# Nanobody variants against a putative Crp/Fnr family transcriptional regulator from Filomicrobium

Target sequence: MYFDFDHMERLGARSHSFDAGEKIFLQNEHGNVLYVVRTGRVEVITFGKVLEKVGANGIVGEIAFVDGGPRSAAALASEKTDVMVLDKDAFSAIIREDPDFALHVMRVMAERLRRLNLVGHH

Starting nanobody, numbered sequentially along the chain: QVQLVESGGGLVQSGDSLRLSCTASGRIDISYFMGWYRQAPGKRRELVADIFFDGRRFYADSVKGRFTISRDNTKDTVYLQMNSLKPEDTAVYYCNATDIVAGNEYWGKGTQVTVSS

Predicted starting complex, target first:
């Protein structure tokens, strides 16, 4: 999955950089944006465990973005990381021109759901 | 509630060293992120160094090789050893402690570090 990040920025996505060790968001914070990783690596963490390591073209923060609830995990930059930040307006503009982006977000969510099912019943 | 108290700031000359310390009071009942941020006048607060819950240490590129973060869990204290100081390191330095599970952040009041040329 490869994105035209310059085009995303023209449609309203913002560029942002995190240094290695920076907190992107914490569990239980409210958030209304999702992040697309341009370069670097993000660790998704809950209960003191790294659930996932997310590299270029990966997505974090999609759950709270979609359902309006609090962040379900923490996200931390484990190396210098550049991201695109999408609010609802930018997301809407992007999917209007490229509906496959919405399918990509859904695919990421489906993959994460499958991992939880494989780990076990709760 | 966690309270953070910084110490060790001051006025020094370029090339000097300083050691900052930050002691947490209150309840520290899980592994917290502890780290140092700084804010120069007219600039955003930036991460300088931190220690992750698993012991990994991270440094801003501008301070790598010059600064060393360490933690003494028996005293709930984090240190920042700052060597080869430059005028660009002039800032208020803030201690941060973060409970990543509860989503709570705590900040110290800051300690001024001024590096003259």
């Amino acid at each position: 999955m490869y994105f035209d990040f310059d085009h995303m920025e023209r449609l309203g996505a913002r560029s942002h950089s995190f240094d290695a060790g920076e907190k992107i968001f914490l569990q239980n914070e409210h958030g209304n944006v999702l992040y697309v990783v341009r370069t670097g690596r993000v660790e998704v963490i809950t209960f003191g465990k790294v659930l996932e390591k997310v590299g270029a073209n990966g997505i974090v923060g999609e759950i709270a973005f979609v359902d309006g609830g609090p962040r379900s995990a923490a996200a931390l930059a484990s190396e210098k990381t550049d991201v695109m930040v999408l609010d609802k307006d930018a997301f809407s503009a992007i999917i209007r021109e490229d509906p496959d982006f919405a399918l990509h977000v859904m695919r990421v969510m489906a993959e994460r759901l499958r991992r939880l099912n494989l780990v076990g019943h709760h | 509630q966690v309270q953070l108290v910084e110490s060790g700031g001051g006025l020094v000359q370029s090339g000097d060293s300083l050691r900052l310390s930050c002691t947490a009071s209150g309840r520290i009942d899980i592994s917290y992120f502890m780290g140092w941020y700084r804010q120069a006048p007219g600039k955003r607060r930036e991460l300088v160094a931190d220690i992750f819950f698993d012991g990994r240490r991270f440094y801003a590129d501008s301070v790598k090789g010059r600064f060393t973060i360490s933690r003494d869990n028996t005293k709930d204290t984090v240190y920042l050893q700052m060597n080869s100081l430059k005028p660009e390191d002039t800032a208020v330095y803030y201690c941060n402690a973060t409970d990543i599970v509860a989503g709570n952040e705590y900040w110290g009041k800051g300690t001024q570090v001024t590096v003259s040329s």

All structures and binding effects described here were computed, and none was measured.

## The G21 loop, K23 and their surroundings

Judged against the starting design, the first baseline, the F58Y variant's predicted hold on the target was looser. In the binder's CDR2, F58 had packed against target A20, G21 and S78, whereas the variant could not be placed reliably on the target. Tyrosine adds only a hydroxyl, so this patch may lack either room or a partner for that group.

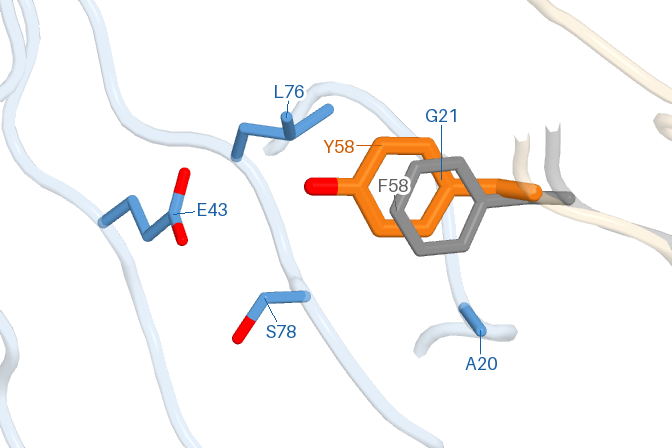
F58Y near target A20, G21, E43, L76 and S78, with the old side chain gray, the new one orange and target residues blue. Only one of the repeated predictions is pictured each time, with dashes for its possible hydrogen bonds; the text counts only contacts that most of the models share.

The N96Y variant was expected to bind less tightly than the baseline. N96, in CDR3, had hydrogen-bonded to target K23, and with tyrosine there the model found no convincing binding mode. A large ring probably could not put an acceptor where the short amide had held one for the lysine.

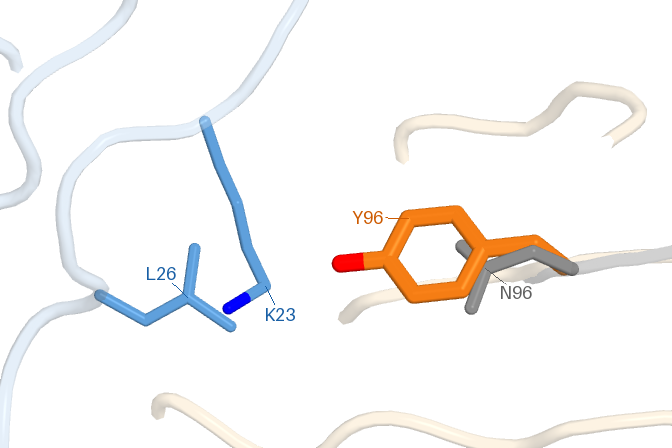
N96Y beside target K23 and L26.

The short version for F33L/D50F/G103R/E105R: likely much worse binding. Binder F33 had packed on target K23 and L76, D50 had rested on G21, and G103 had grazed L26 and Q27. E105 had formed a salt bridge with K23 and leaned on L26. The variant's position was uncertain. Reversing a charge beside the target's lysine was a plausible cause, though no substitution was isolated.

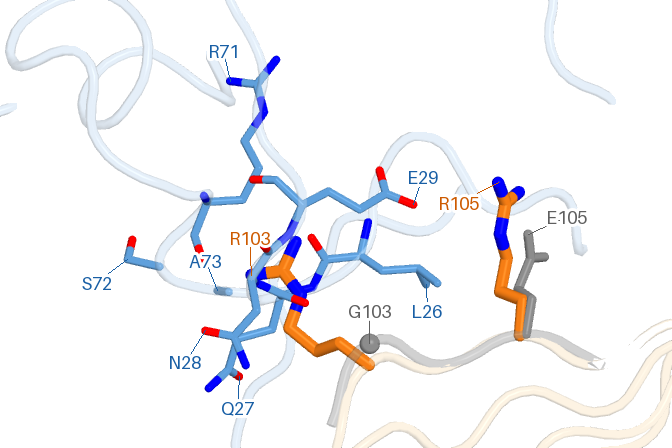
G103R and E105R laid onto the earlier design's pose, near target L26, Q27, N28, E29 and R71.

Scoring F53Y/R56K/I100F/G103N suggested far poorer binding. The substitutions altered binder F53, which had lain against target I45 and G48, the salt bridge from R56 to target E43, the packing of I100 on target I45, and the lightly engaged G103. No dependable complex emerged. Crowding near I45 or lysine's shorter reach could each have contributed, and the starting design remained the baseline.

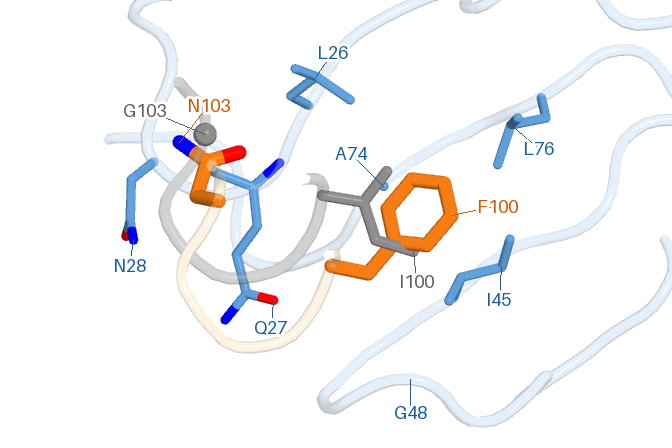
I100F and G103N near target L26, Q27, N28, I45, A74 and L76.

## The CDR3 tip and binder position 58

Against the baseline, the I100L variant's modelled hold was firmer. In CDR3, isoleucine had packed on target I45, while leucine made only glancing contact with Q27, I45 and A74. These contacts did not explain the gain, although moving the branch away from the backbone may have let the loop settle more easily. I100L was carried forward.

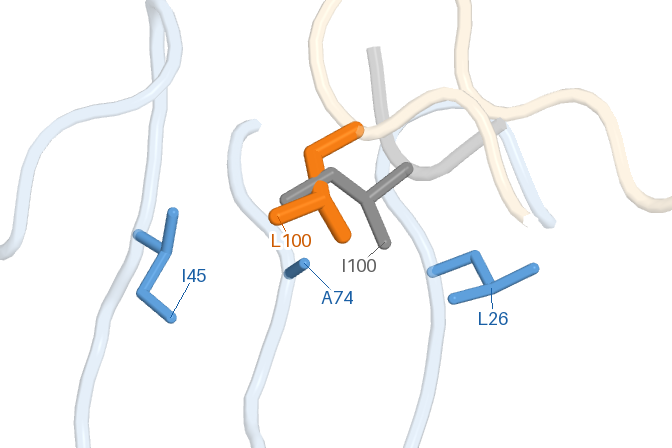
I100L with target L26, I45 and A74.

The A102T/G103T variant was predicted to bind less tightly than the new baseline. Binder A102 had made a backbone hydrogen bond to target N28, but T102 kept no lasting contact. T103 packed on target L26 and Q27, which glycine had only brushed. The pair may have reshaped the loop, trading a hydrogen bond for less useful packing.

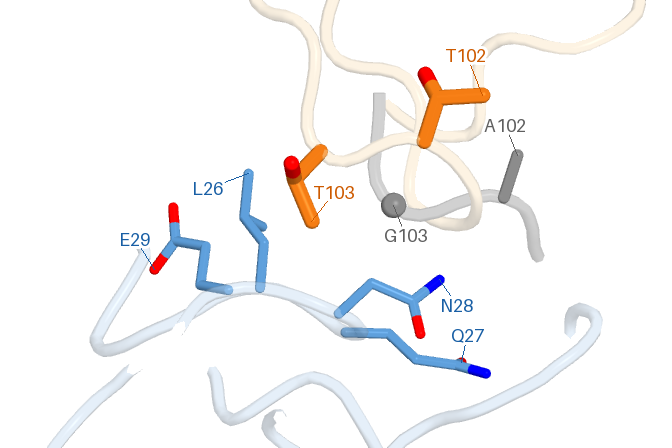
A102T and G103T alongside target L26, Q27, N28 and E29.

For F58I, the short version was that binding was likely much worse. The binder lost the ring that had covered target A20, G21 and S78, and the variant had no well-defined placement. Isoleucine is hydrophobic but branched and shorter. Together with the tyrosine result, this suggested that the patch suits a flat, wholly nonpolar side chain.

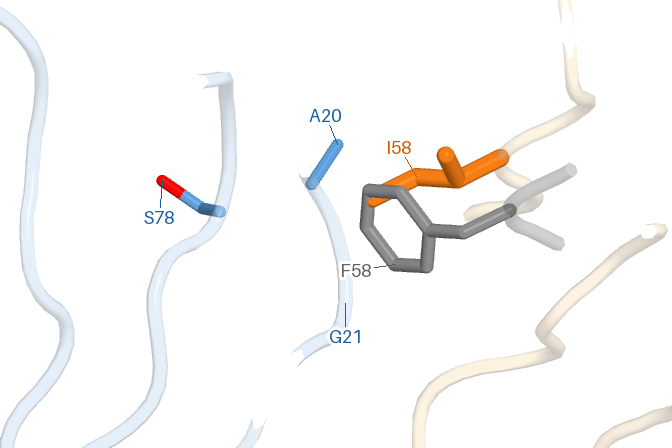
F58I facing target A20, G21 and S78.

Scoring A102V suggested essentially unchanged binding, and alanine stayed. Valine preserved the binder's backbone hydrogen bond to target N28, consistent with a position that works through its main chain. Since valine resembles threonine in shape, branching at 102 alone probably did not account for the A102T/G103T result.

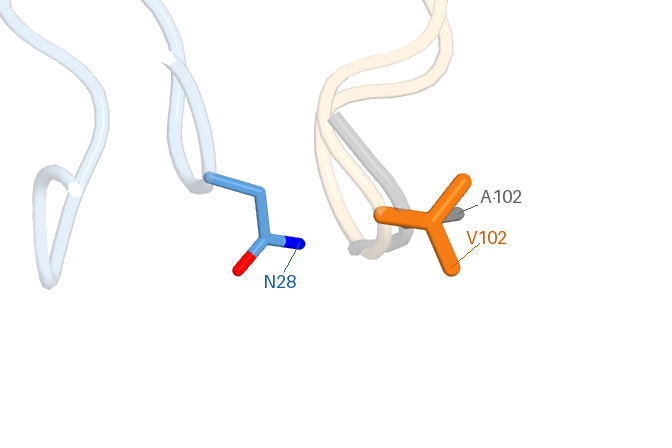
A102V next to target N28.

## Target L76 and the rim of the interface

The F33L variant's computed hold was firmer than the baseline's. In CDR1, leucine packed on target K23 and L76 just as phenylalanine had, so the contacts offered no clear explanation. A smaller hydrophobic side chain may have fitted more comfortably beside the lysine. F33L joined the baseline, and its earlier appearance in F33L/D50F/G103R/E105R showed how a combination can hide a useful substitution.

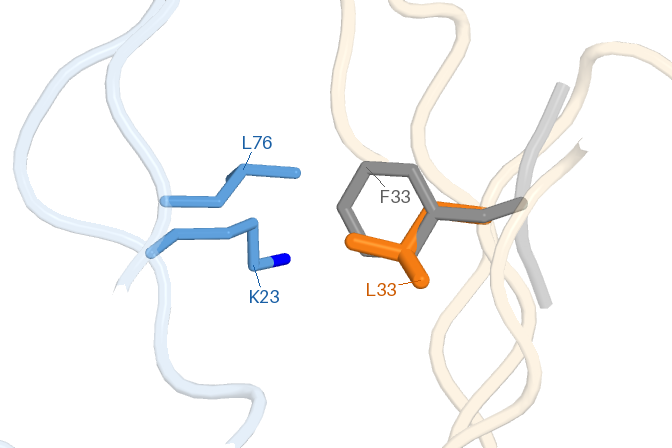
F33L with target K23 and L76.

The F52I/N96D variant was expected to bind about as well as the baseline. At binder position 52, isoleucine kept the packing on target L76 but lost G21, while D96 turned the hydrogen bond with target K23 into a salt bridge. Binder F53 also gained contact with target K49, and L33 lost L76. Better charge pairing may have offset poorer packing, or both substitutions may have been neutral. Neither was kept.

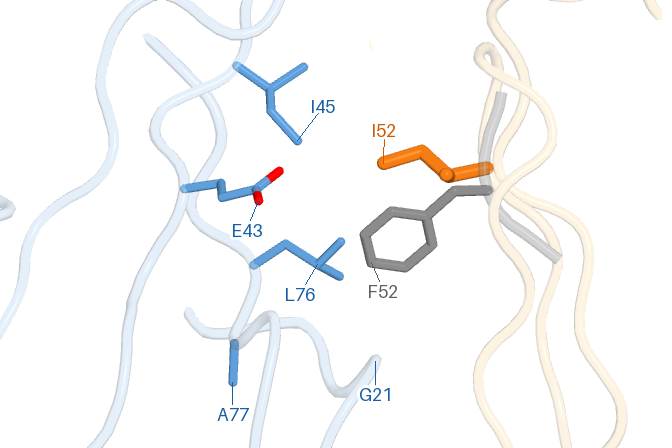
F52I near target G21, E43, I45, L76 and A77.

The short version for I30P/N104K: likely better binding. Neither binder position, in CDR1 and CDR3 respectively, held a persistent target contact before or after, so the contacts left the result unexplained. Proline might have stiffened its loop, or lysine might have acted through overall charge. Both entered the baseline.

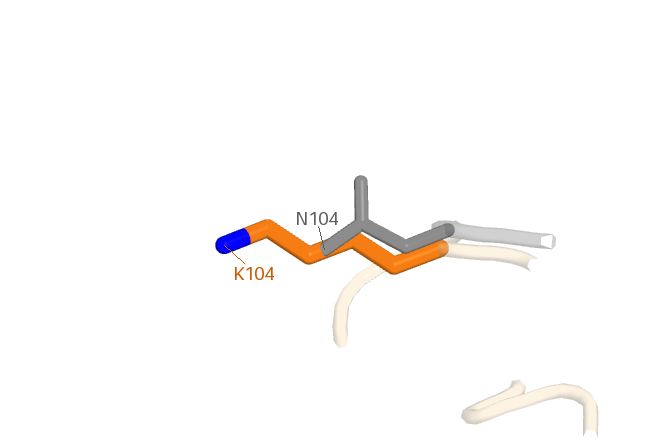
N104K, with no target residue close enough to be drawn.

Scoring D50E/F53I/A102P/E105L suggested far poorer binding. Binder D50 had touched target G21, F53 had packed on I45 and V50, A102 had hydrogen-bonded to N28 through its backbone, and E105 had engaged K23 and L26. The variant could not be positioned with confidence. Proline restricts the backbone and lacks an amide hydrogen, and leucine cannot form a salt bridge, but the blame could not be apportioned.

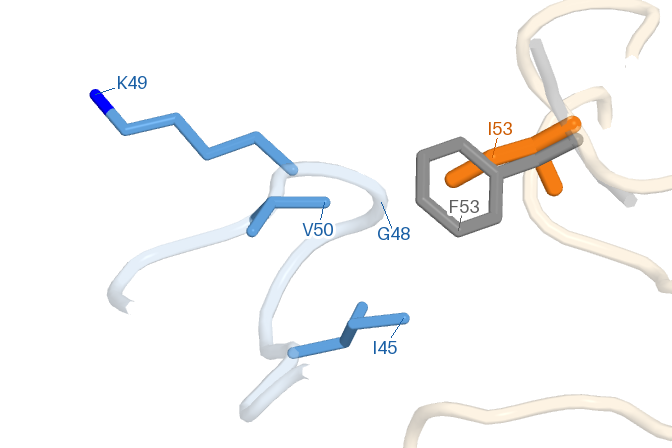
F53I near target I45, G48, K49 and V50.

## The F47 loop and the charged contacts

Judged against the baseline, the P30I/F52L/R57A/V101T variant's predicted hold was firmer. Binder V101 had only skimmed target Q27, F47 and G48. T101 packed on F47, hydrogen-bonded to that residue's backbone, and used its own backbone to bond with N28. The restored I30 packed on target G48, L52 kept L76 but lost G21, and position 57 remained out of contact.

Elsewhere, binder Y37 regained a hydrogen bond to target K23, F58 reached L76, and R56 came near the like-charged K53. Binder F53 lost target I45, and L100 lost a contact it had by then made with L76. Threonine's hydroxyl was an attractive explanation for the gain, but it was not isolated, and all four substitutions went forward.

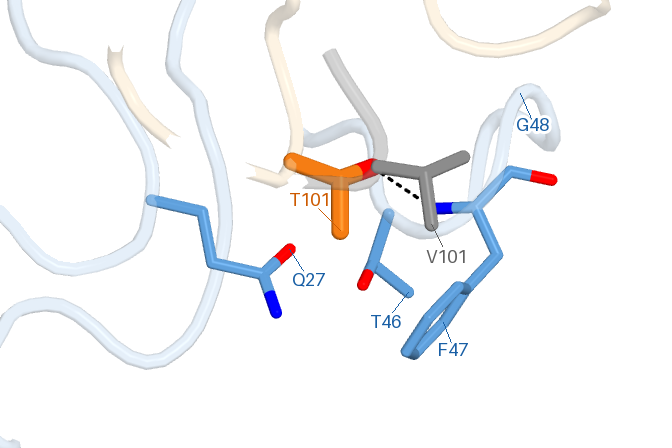
V101T beside target Q27, T46, F47 and G48.

The S31T/L33Y/N96K/E105G variant was expected to bind much less tightly than this baseline. Binder S31 had no regular contact, but L33, N96 and E105 had all engaged target K23, through packing, a hydrogen bond and a salt bridge respectively. No credible complex was obtained. Adding a positive charge near that lysine while removing a negative one was probably unfavorable, and the bulkier Y33 may have added to the problem.

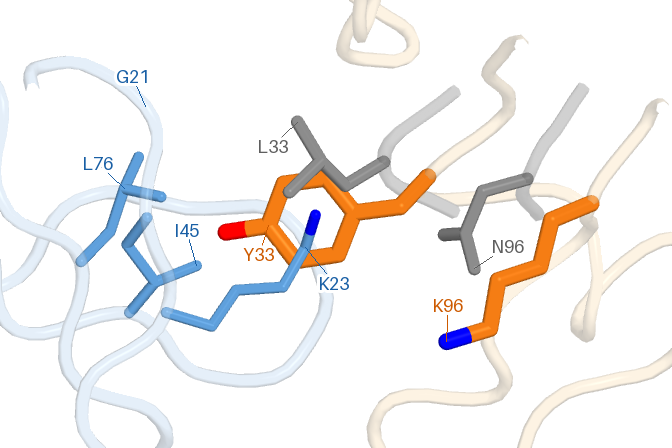
L33Y and N96K near target G21, K23, I45 and L76.

For S31D/R56L/F58W/G103N, the short version was that binding was likely far worse. Binder S31 and G103 had made little or no contact, but R56 had paired with target E43, and F58 had covered A20, G21, L76 and S78. The binding mode became uncertain. Leucine removed the like-charge approach to target K53 at the price of the salt bridge, and tryptophan may have overfilled the patch. Neither effect was tested alone.

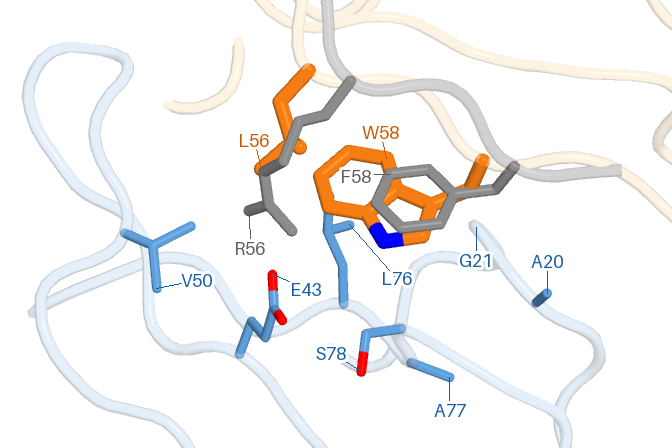
R56L and F58W near target A20, G21, E43, V50, L76 and S78.

Scoring T101I suggested much poorer binding. Isoleucine retained the backbone hydrogen bond to target N28 and the packing on F47, but lost the hydrogen bond to F47's backbone. Binder L100 also came away from target I45. This single substitution supported a role for threonine's hydroxyl. Since valine had served in earlier baselines without one, isoleucine's extra bulk may also have mattered.

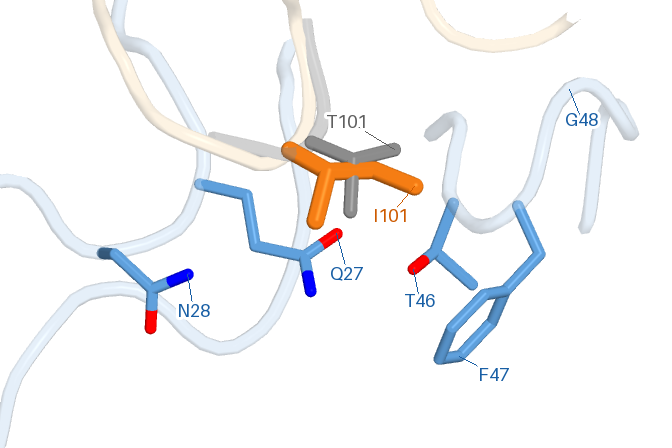
T101I with target Q27, N28, T46, F47 and G48.

Against the baseline, the L33R/R56K/T101Q/E105W variant's modelled hold was far looser. It put a positive charge where binder L33 had packed on target K23, and removed E105's salt bridge to the same lysine. It also changed the partner of target E43 and replaced the compact T101 beside target N28 and F47 with a longer, flexible amide. No reliable placement resulted, and any of these changes could have been responsible.

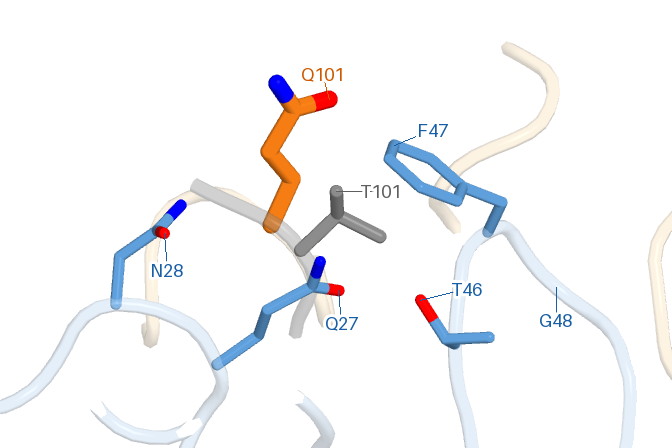
T101Q with target Q27, N28, T46, F47 and G48.

## The interface as a whole

The best design was the baseline established by P30I/F52L/R57A/V101T. It differed from the start by F33L/F52L/R57A/I100L/V101T/N104K and was predicted to bind far better, with a confidently modelled interface.

Final sequence: QVQLVESGGGLVQSGDSLRLSCTASGRIDISYLMGWYRQAPGKRRELVADILFDGRAFYADSVKGRFTISRDNTKDTVYLQMNSLKPEDTAVYYCNATDLTAGKEYWGKGTQVTVSS

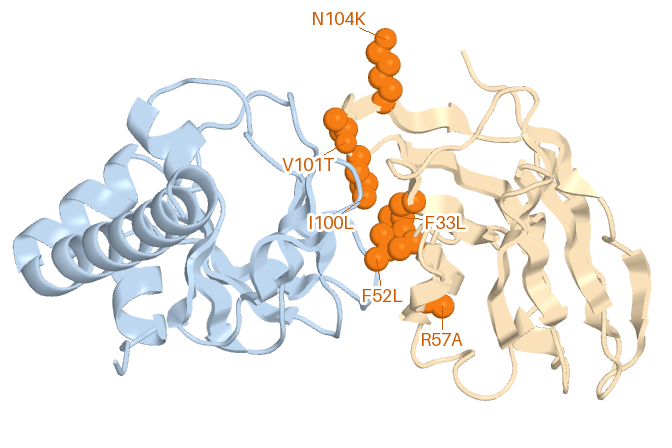
The whole final complex, with the target pale blue, the binder pale orange and side chains that differ from the start as orange spheres.

The predictions favor surrounding target K23 with hydrogen-bond acceptors and negative charge, supplied by binder Y37, N96, T98 and E105, with leucine rather than phenylalanine alongside at 33. They favor phenylalanine at binder 58 over target A20, G21, L76 and S78. Binder L47 and D50 flank target G21, L52 covers L76, and R56 pairs with E43, although the need for these was not tested singly.

At the CDR3 tip, the predictions favor leucine at 100, which in the final model packed on target I45 and A74 and made a backbone hydrogen bond with Q27. Position 101 appears to want a small side chain with a hydroxyl for the backbone of target F47, while a small residue suffices at 102.

The substitutions the predictions most clearly disfavor are tyrosine or isoleucine at binder 58, tyrosine at 96 and isoleucine at 101. They also argue against positive charge near target K23, removing E105, and replacing R56 or G103, though that evidence came only from combined substitutions.